Biochemist: How does a small protein grip a surface where acidic and basic side chains crowd around a few hydrophobic ones, when water competes for every charge? That is the problem at this site on the YprB ribonuclease H-like domain-containing protein from Candidatus Woesearchaeota.

The target sequence is: MLRESFIFLPKVQQTTERNIWAQASDWNAFLDKPKIKGFSPRRKEQADGVVKQAREATLQDDARKLARLFPRNAHWRLYDQFKGNAAFLDIETSYPGTVTLVGIFDGKETKSFIHGYNLDRHTLSEELAKYQMVVTFNGASFDIPVLKHYFQLPFDMPHVDLKNVCTRVGLTGGLKSIEKQLGIARSESIKHVRGEDAAELWRCWKATGDKDFLDMLITYNEEDCVNLPRIASYAIPSLWESLRTPHP

The starting minibinder, 65 residues long, is: MSNEPKSEAQHRWMAAYRQLSILRYEGAPRAAIDFYLDLLGAYVRQMSPDAAERYGAAHEIIKAR

Computed backbone of the complex, before any changes:
Amino acid sequence: MLRESFIFLPKVQQTTERNIWAQASDWNAFLDKPKIKGFSPRRKEQADGVVKQAREATLQDDARKLARLFPRNAHWRLYDQFKGNAAFLDIETSYPGTVTLVGIFDGKETKSFIHGYNLDRHTLSEELAKYQMVVTFNGASFDIPVLKHYFQLPFDMPHVDLKNVCTRVGLTGGLKSIEKQLGIARSESIKHVRGEDAAELWRCWKATGDKDFLDMLITYNEEDCVNLPRIASYAIPSLWESLRTPHP
Amino acid sequence: MSNEPKSEAQHRWMAAYRQLSILRYEGAPRAAIDFYLDLLGAYVRQMSPDAAERYGAAHEIIKAR
């Protein structure tokens, strides 16, 4: 995916990228050809310079450089390269505008950052610095803007919003609907929990001090995080195949 | 707020809440919902004064939904 992408080149959209693929399968093949049909000598020289930058950034594992080169809607092409060092992230909120929980799955275990306990700018910034990529569901329009505003955090790493990827491959609806379509099960104890229920769980936790409410909320958030890699493992290859396959 | 073990009334309250959440998800008849809302109130009345204040506040949050 990554080393076969040309969408980051100046004035290159999907049609031009398909034209490049007809002549060069990847970055090395592109660089080895002195001419590309549809490119002037000057345009080819400029394109070679940008491809070399992307190749160098990839060799250096410089995810942030690649995020600056790639259009935001193409960051999903970086997933295979950086998924081994990605934060699968989901937040919970409660009225009035409180971030109650931030969940991060690193591919092995989850971490929970809880309002009034261990959720603050310093702790969250320190955790996020461990990762080269952030993966969310609907986080481009919700989780990331909320975290940037509430904690004043930079998000300059690659960001993959799986809702946008799923939509482009015909998987529509909310996270639970897509999980059902893909055969992803949730634990029996929380499968009935919805987003509006999550805010109620937090309020009941605060009212009672009963940790069963907090534990239910944490489990719900953890499952929203740990299911993201399984969605990505289907949706991202499917989207790539749809781009590479000629259409009638 | 201590880490004291929950009383039997608090355990029953929590079990009733879990069942209420399932019924709401399933779209159960209003009468079934109302039965469990009333049951939560009944268990609050069996609690110590301190627990009744806390779980009573949670009961009001749940009823307001």

Structural biologist: All the structures and binding outcomes here come from computation, not measurement. The binder meets the target mainly through helices 1 and 3. The target offers acidic E200, D210 and D212, basic R194 and R203, and nonpolar L201, C204, F213 and M216. Each mutant is compared with the working design, meaning the best so far, which at first is the starting sequence.

Biochemist: What does Y17M do, in helix 1 of the binder?

Structural biologist: Computed binding goes down. The tyrosine hydrogen-bonds to target E200 and lies against E200, L201 and F213, whereas methionine keeps only F213. Binder R24 also loses its salt bridge to E200. New contacts from binder M14 to target D210 and binder I61 to target C204 apparently cannot replace a ring that spans polar and nonpolar surface.

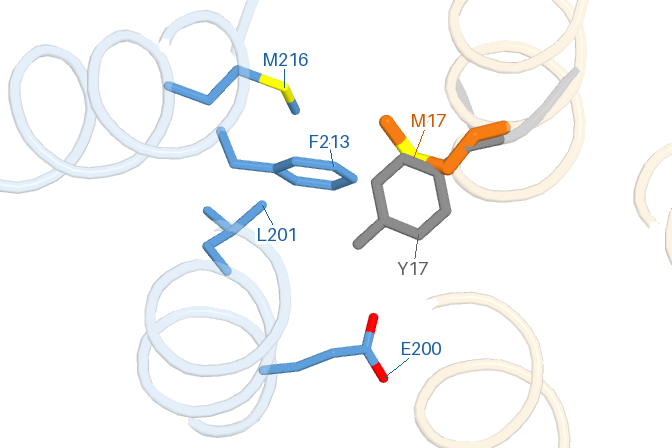
Y17M, with the old side chain gray, the new one orange, and target E200, L201, F213 and M216 blue. Throughout, dashed lines are the polar contacts of just the one model drawn; a bond that most other predictions lack is treated as absent in the text.

Biochemist: And Y25H, farther along that helix?

Structural biologist: Predicted affinity is about the same. Tyrosine rests against target H192, and histidine keeps that contact while also reaching R194. The smaller ring seems an adequate substitute, but it brings no advantage, so Y25 stays.

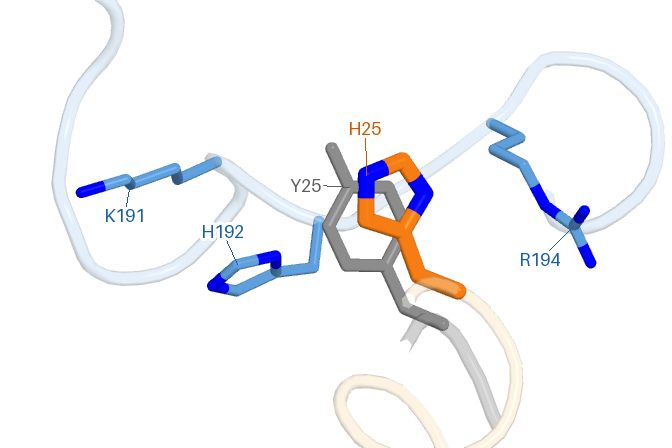
Y25H beside target K191, H192 and R194.

Biochemist: What about Y55E, in helix 3?

Structural biologist: That mutant is predicted to bind far more weakly. Y55 sits against target T208 and D210 and hydrogen-bonds to D210. With glutamate, the binder cannot be placed reliably, so its contacts are unknown. A plausible cause is that a hydrogen-bond donor gives way to a negative charge beside an aspartate.

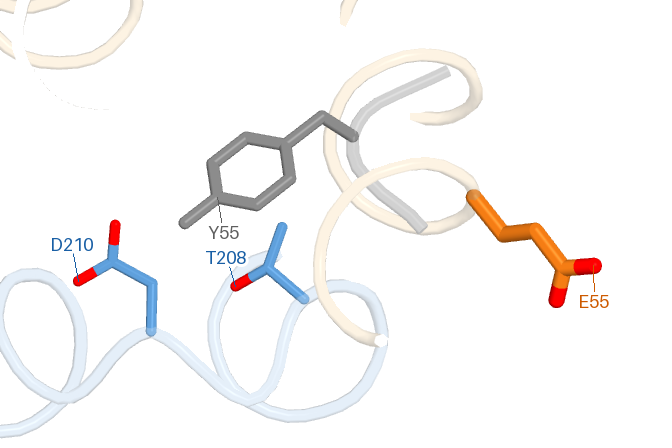
Y55E laid onto the earlier design's pose, with target T208 and D210.

Biochemist: How does K6R fare, in the binder's opening loop?

Structural biologist: Computed binding hardly moves. Arginine keeps lysine's salt bridges to target D210 and D212, though it no longer nestles against D210. Either positive side chain appears to suit this acidic loop, and the working design keeps lysine.

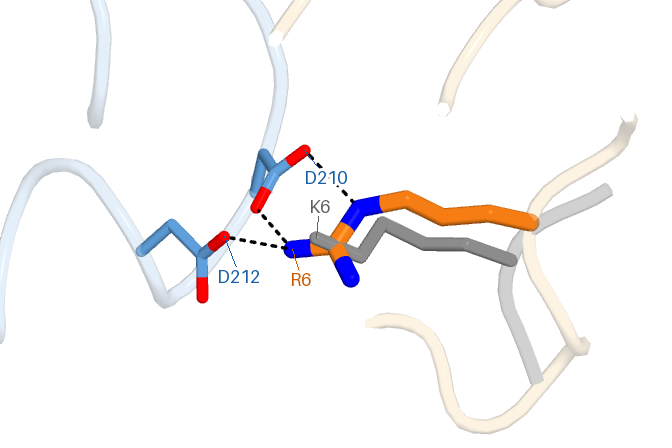
K6R with target D210 and D212.

Biochemist: What happens with I61W, in helix 3?

Structural biologist: It is expected to hurt. Isoleucine leans on target R203, and so does tryptophan, so the contacts don't explain the loss. The much larger ring finds no additional partner.

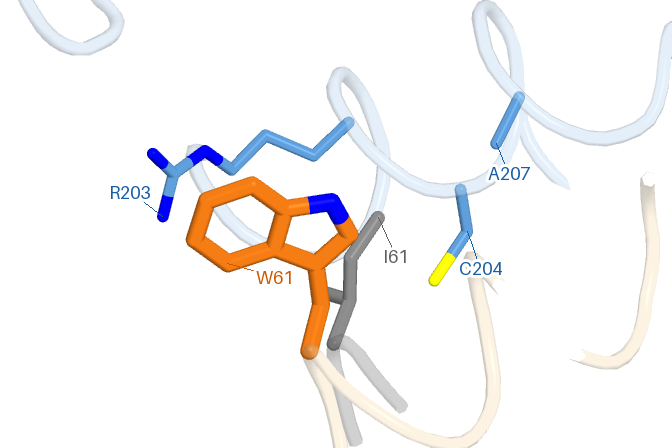
I61W near target R203, C204 and A207.

Biochemist: And histidine at binder position 55, Y55H?

Structural biologist: Predicted affinity is much lower. Histidine still touches target T208, but the packing and hydrogen bond with D210 are gone. A polar aromatic ring is evidently not enough; tyrosine's length probably matters for delivering a donor to that carboxylate.

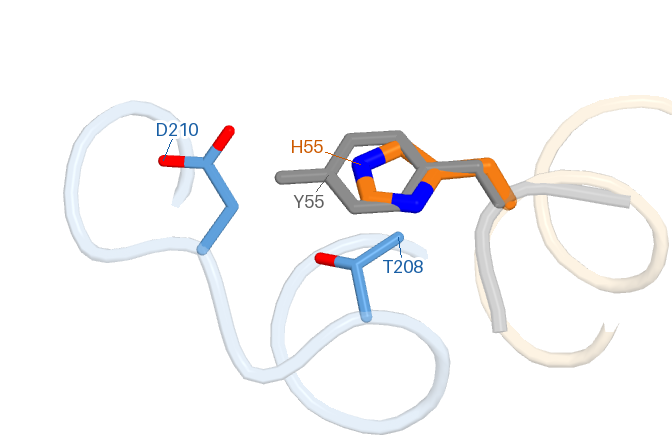
Y55H with target T208 and D210.

Biochemist: What does I61D give?

Structural biologist: Computed binding goes down. Aspartate keeps isoleucine's contact with target R203 and adds a salt bridge to it, but also sits close to the negative charge of target E200. Repulsion may outweigh the new pairing. Since neutral tryptophan also loses ground, isoleucine's compact, nonpolar shape may count as well.

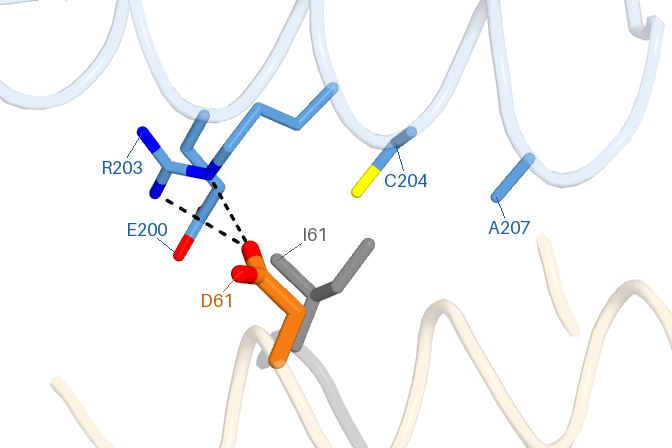
I61D among target E200, R203, C204 and A207.

Biochemist: How about Y55L?

Structural biologist: It is expected to hurt badly. The model settles on no dependable arrangement, so I can't say what replaces tyrosine's contacts with target T208 and D210. Leucine is uncharged, so repulsion can't be the common explanation at this position. What glutamate, histidine and leucine all lack is a long aromatic side chain tipped with a hydroxyl.

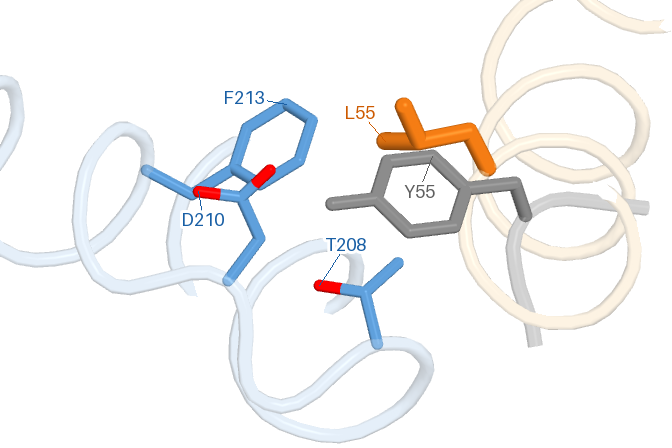
Y55L with target T208, D210 and F213.

Biochemist: Back in helix 1, what comes of M14K?

Structural biologist: The mutant is predicted to bind more weakly. Methionine lies against target D212 and F213. Lysine gives up that packing for salt bridges to D210 and D212, while binder K6 and R18 lose theirs to D212. It looks as though the new charge competes for an acid that already has partners, at the price of a hydrophobic contact.

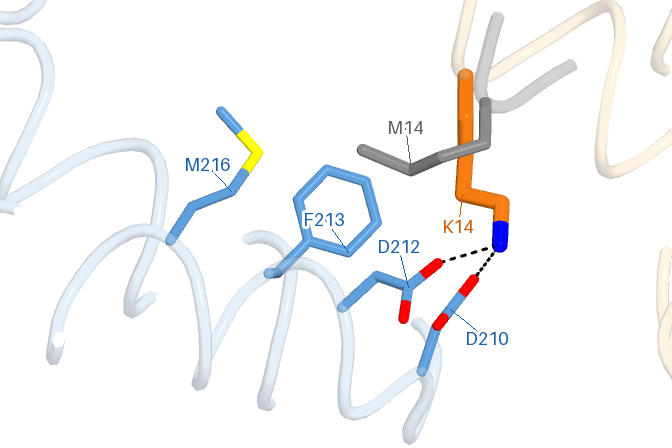
M14K near target D210, D212, F213 and M216.

Biochemist: And A64E, near the end of helix 3?

Structural biologist: Computed binding goes up. Alanine has no consistent contact with the target, while glutamate reaches target R203 and forms a salt bridge. Unlike aspartate at binder position 61, it does so without coming close to E200 or replacing an interface residue, which may be why this pairing pays. A64E joins the working design.

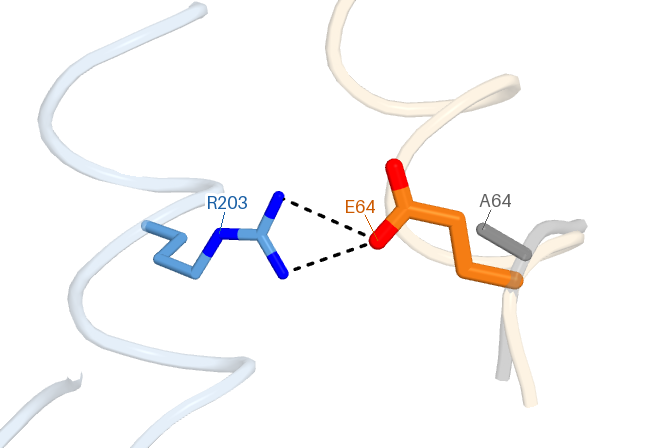
A64E with target R203.

Biochemist: On that background, what does W13F do in helix 1?

Structural biologist: Predicted affinity is higher. Tryptophan rests against target F213, whereas phenylalanine only grazes it. Meanwhile, binder Y17 regains packing against target E200, a contact seen at the start but missing from the A64E model. The smaller ring may let its neighbour settle, though the contacts alone don't establish the cause. The working design now carries W13F+A64E.

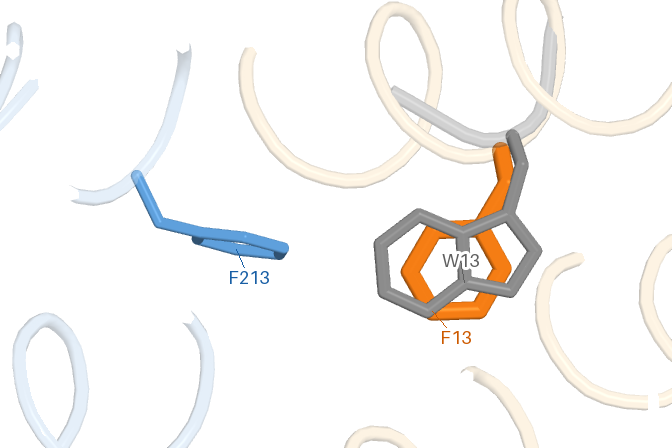
W13F beside target F213.

Biochemist: What about M14I, next door?

Structural biologist: Computed binding is essentially unchanged. In the working design, methionine touches target D210 and F213; isoleucine keeps those and adds D212. Binder F13 also closes onto target F213, and binder R65 onto target E196. Another hydrophobic residue seems acceptable here, but extra contacts need not mean higher predicted affinity. M14 stays.

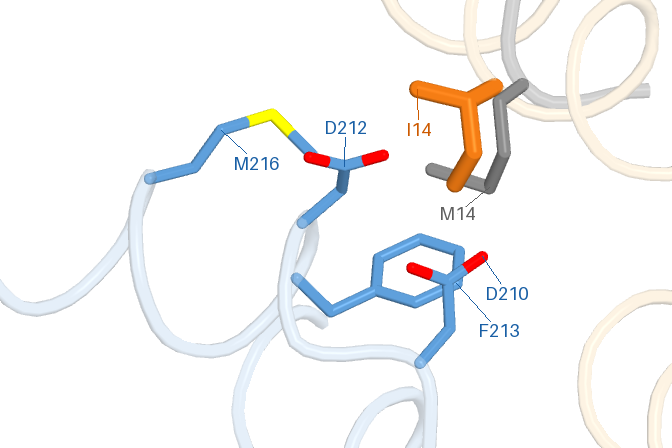
M14I near target D210, D212, F213 and M216.

Biochemist: And N3R, in the binder's opening loop?

Structural biologist: It is expected to make little difference. Neither asparagine nor arginine holds a lasting contact with the target, so the added charge is probably too remote to matter. The edit is not kept.

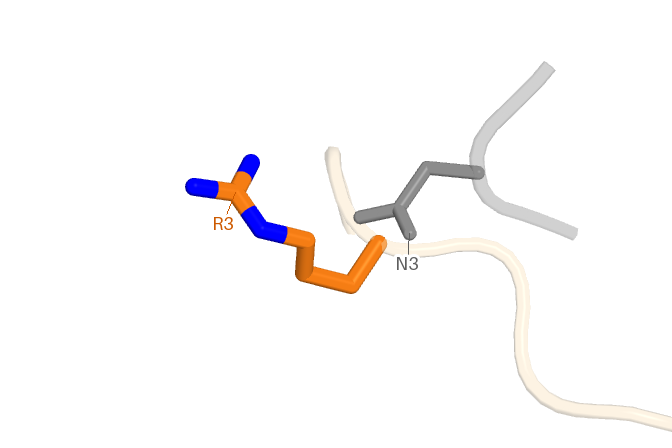
N3R, with no target residue close enough to be drawn.

Biochemist: How does R54E turn out, in helix 3?

Structural biologist: Computed binding goes down sharply. Arginine lies along target T208 and hydrogen-bonds to its backbone, while glutamate merely brushes A207 and T208. Arginine can donate a hydrogen bond to a backbone carbonyl and a carboxylate cannot, which probably accounts for much of the loss.

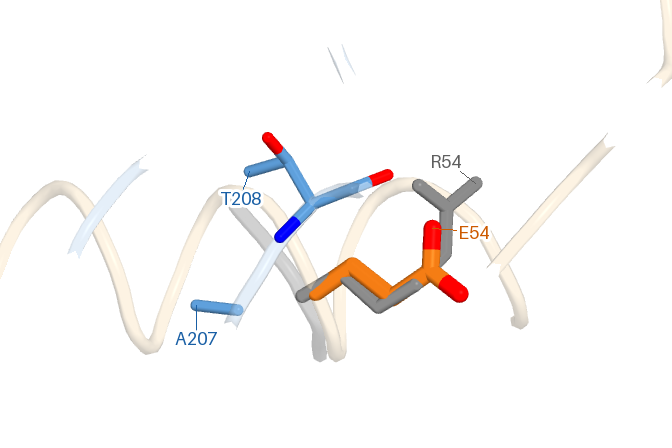
R54E with target A207 and T208.

Biochemist: And a neutral residue there, R54N?

Structural biologist: This mutant is also predicted to bind far more weakly. Asparagine touches target A207 but loses arginine's hold on T208. Elsewhere, binder M14 leaves target D210, and binder E64 loses its salt bridge to target R203. Charge reversal alone therefore cannot explain both mutants. Arginine's reach to the backbone may help position the whole binder.

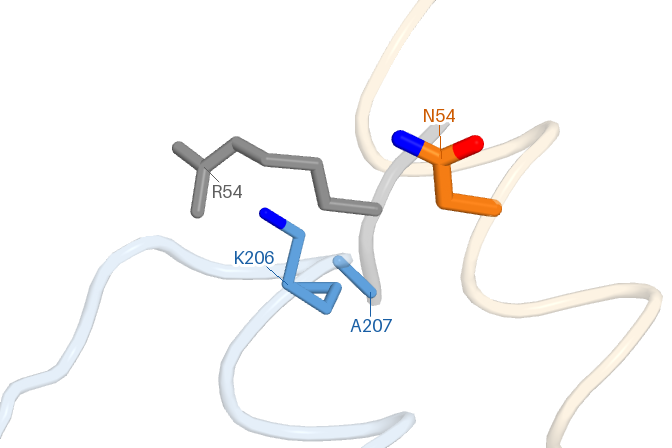
R54N, with the old binder laid onto the new pose, near target K206 and A207.

Biochemist: What does Y17I do?

Structural biologist: Predicted affinity is lower. In the working design, tyrosine hydrogen-bonds to target E200 and fits against E200, L201, F213 and M216. Isoleucine retains only F213, just as methionine does. Together they suggest that hydrophobicity is insufficient here, although neither separates the value of the ring from that of its hydroxyl.

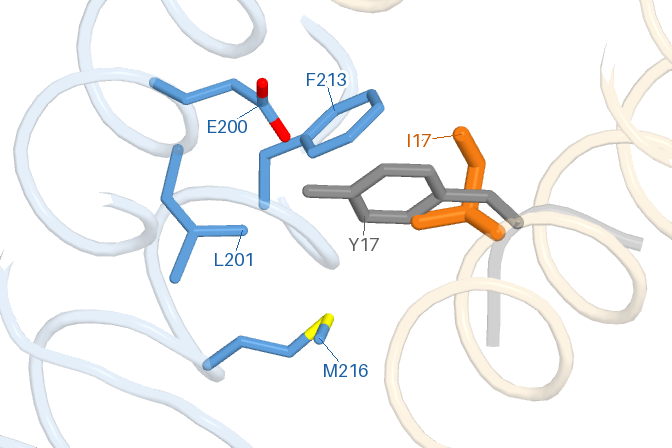
Y17I among target E200, L201, F213 and M216.

Biochemist: What is the outcome of Y25E?

Structural biologist: It is expected to hurt. Tyrosine now rests on target R194. Glutamate touches H192 and R194 and forms salt bridges to target K176 and K180, so the contacts don't account for the decline. Exposed salt bridges often barely repay the cost of shedding water, and the tolerance for histidine hints that a ring suits this spot better.

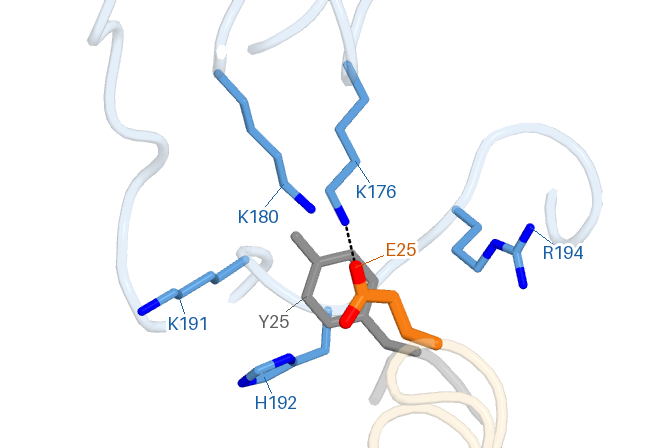
Y25E with target K176, K180, K191, H192 and R194.

Biochemist: And I62Y, in helix 3?

Structural biologist: Computed binding goes down a long way. Isoleucine fits against target E200 and C204, and tyrosine keeps only E200. Binder Y17 also loses its packing against E200, and binder R24 its salt bridge to it. The bulkier ring probably disturbs the group of side chains gathered around that glutamate.

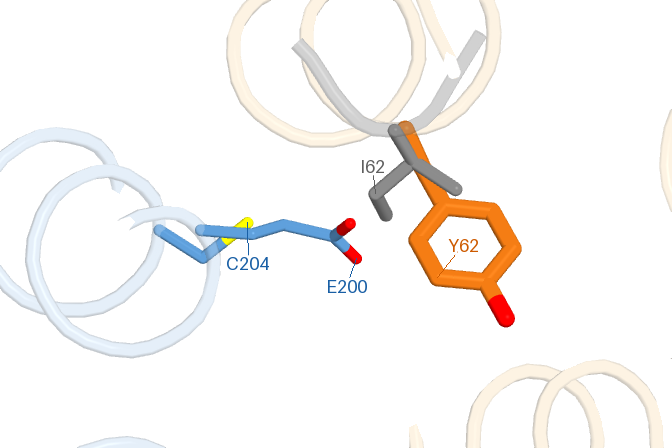
I62Y beside target E200 and C204.

Biochemist: Which design comes out best overall?

Structural biologist: W13F+A64E, which is predicted to bind much more tightly than the starting design and has a confidently modelled interface.

Its sequence is: MSNEPKSEAQHRFMAAYRQLSILRYEGAPRAAIDFYLDLLGAYVRQMSPDAAERYGAAHEIIKER

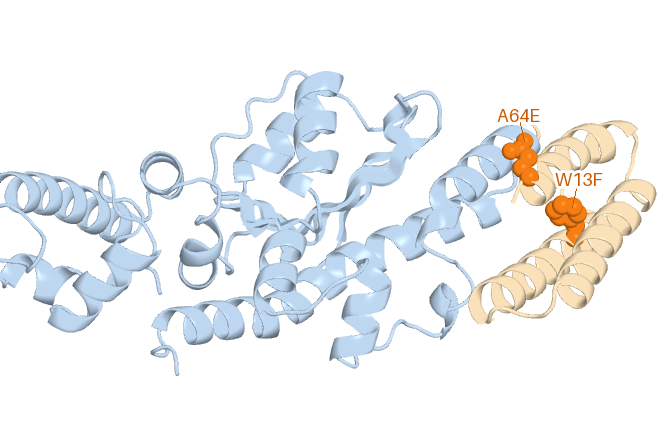
The whole final complex, with the target pale blue, the binder pale orange, and the side chains changed by W13F+A64E as orange spheres.

Biochemist: So what does this target want from a binder?

Structural biologist: On helix 3, the predictions most strongly favor arginine at 54 reaching the backbone of target T208, tyrosine at 55 hydrogen-bonding to target D210, and compact isoleucine at 62 against target E200 and C204. They also favor isoleucine at 61 and glutamate at 64, both meeting target R203.

On helix 1, they favor tyrosine at 17, linking target E200 to the nonpolar patch around F213, along with phenylalanine over tryptophan at 13. Position 14 accepts methionine or isoleucine, and 25 accepts tyrosine or histidine. In the opening loop, position 6 takes lysine or arginine opposite target D210 and D212.

They argue against large rings at binder positions 61 and 62, and against replacing the long hydrogen-bond donors at 17, 54 and 55. They also disfavor trading existing packing residues for charged ones at 14, 25 or 61, even when salt bridges form. The added charge they favor comes from a previously unused position and reaches a partner without crowding a like charge.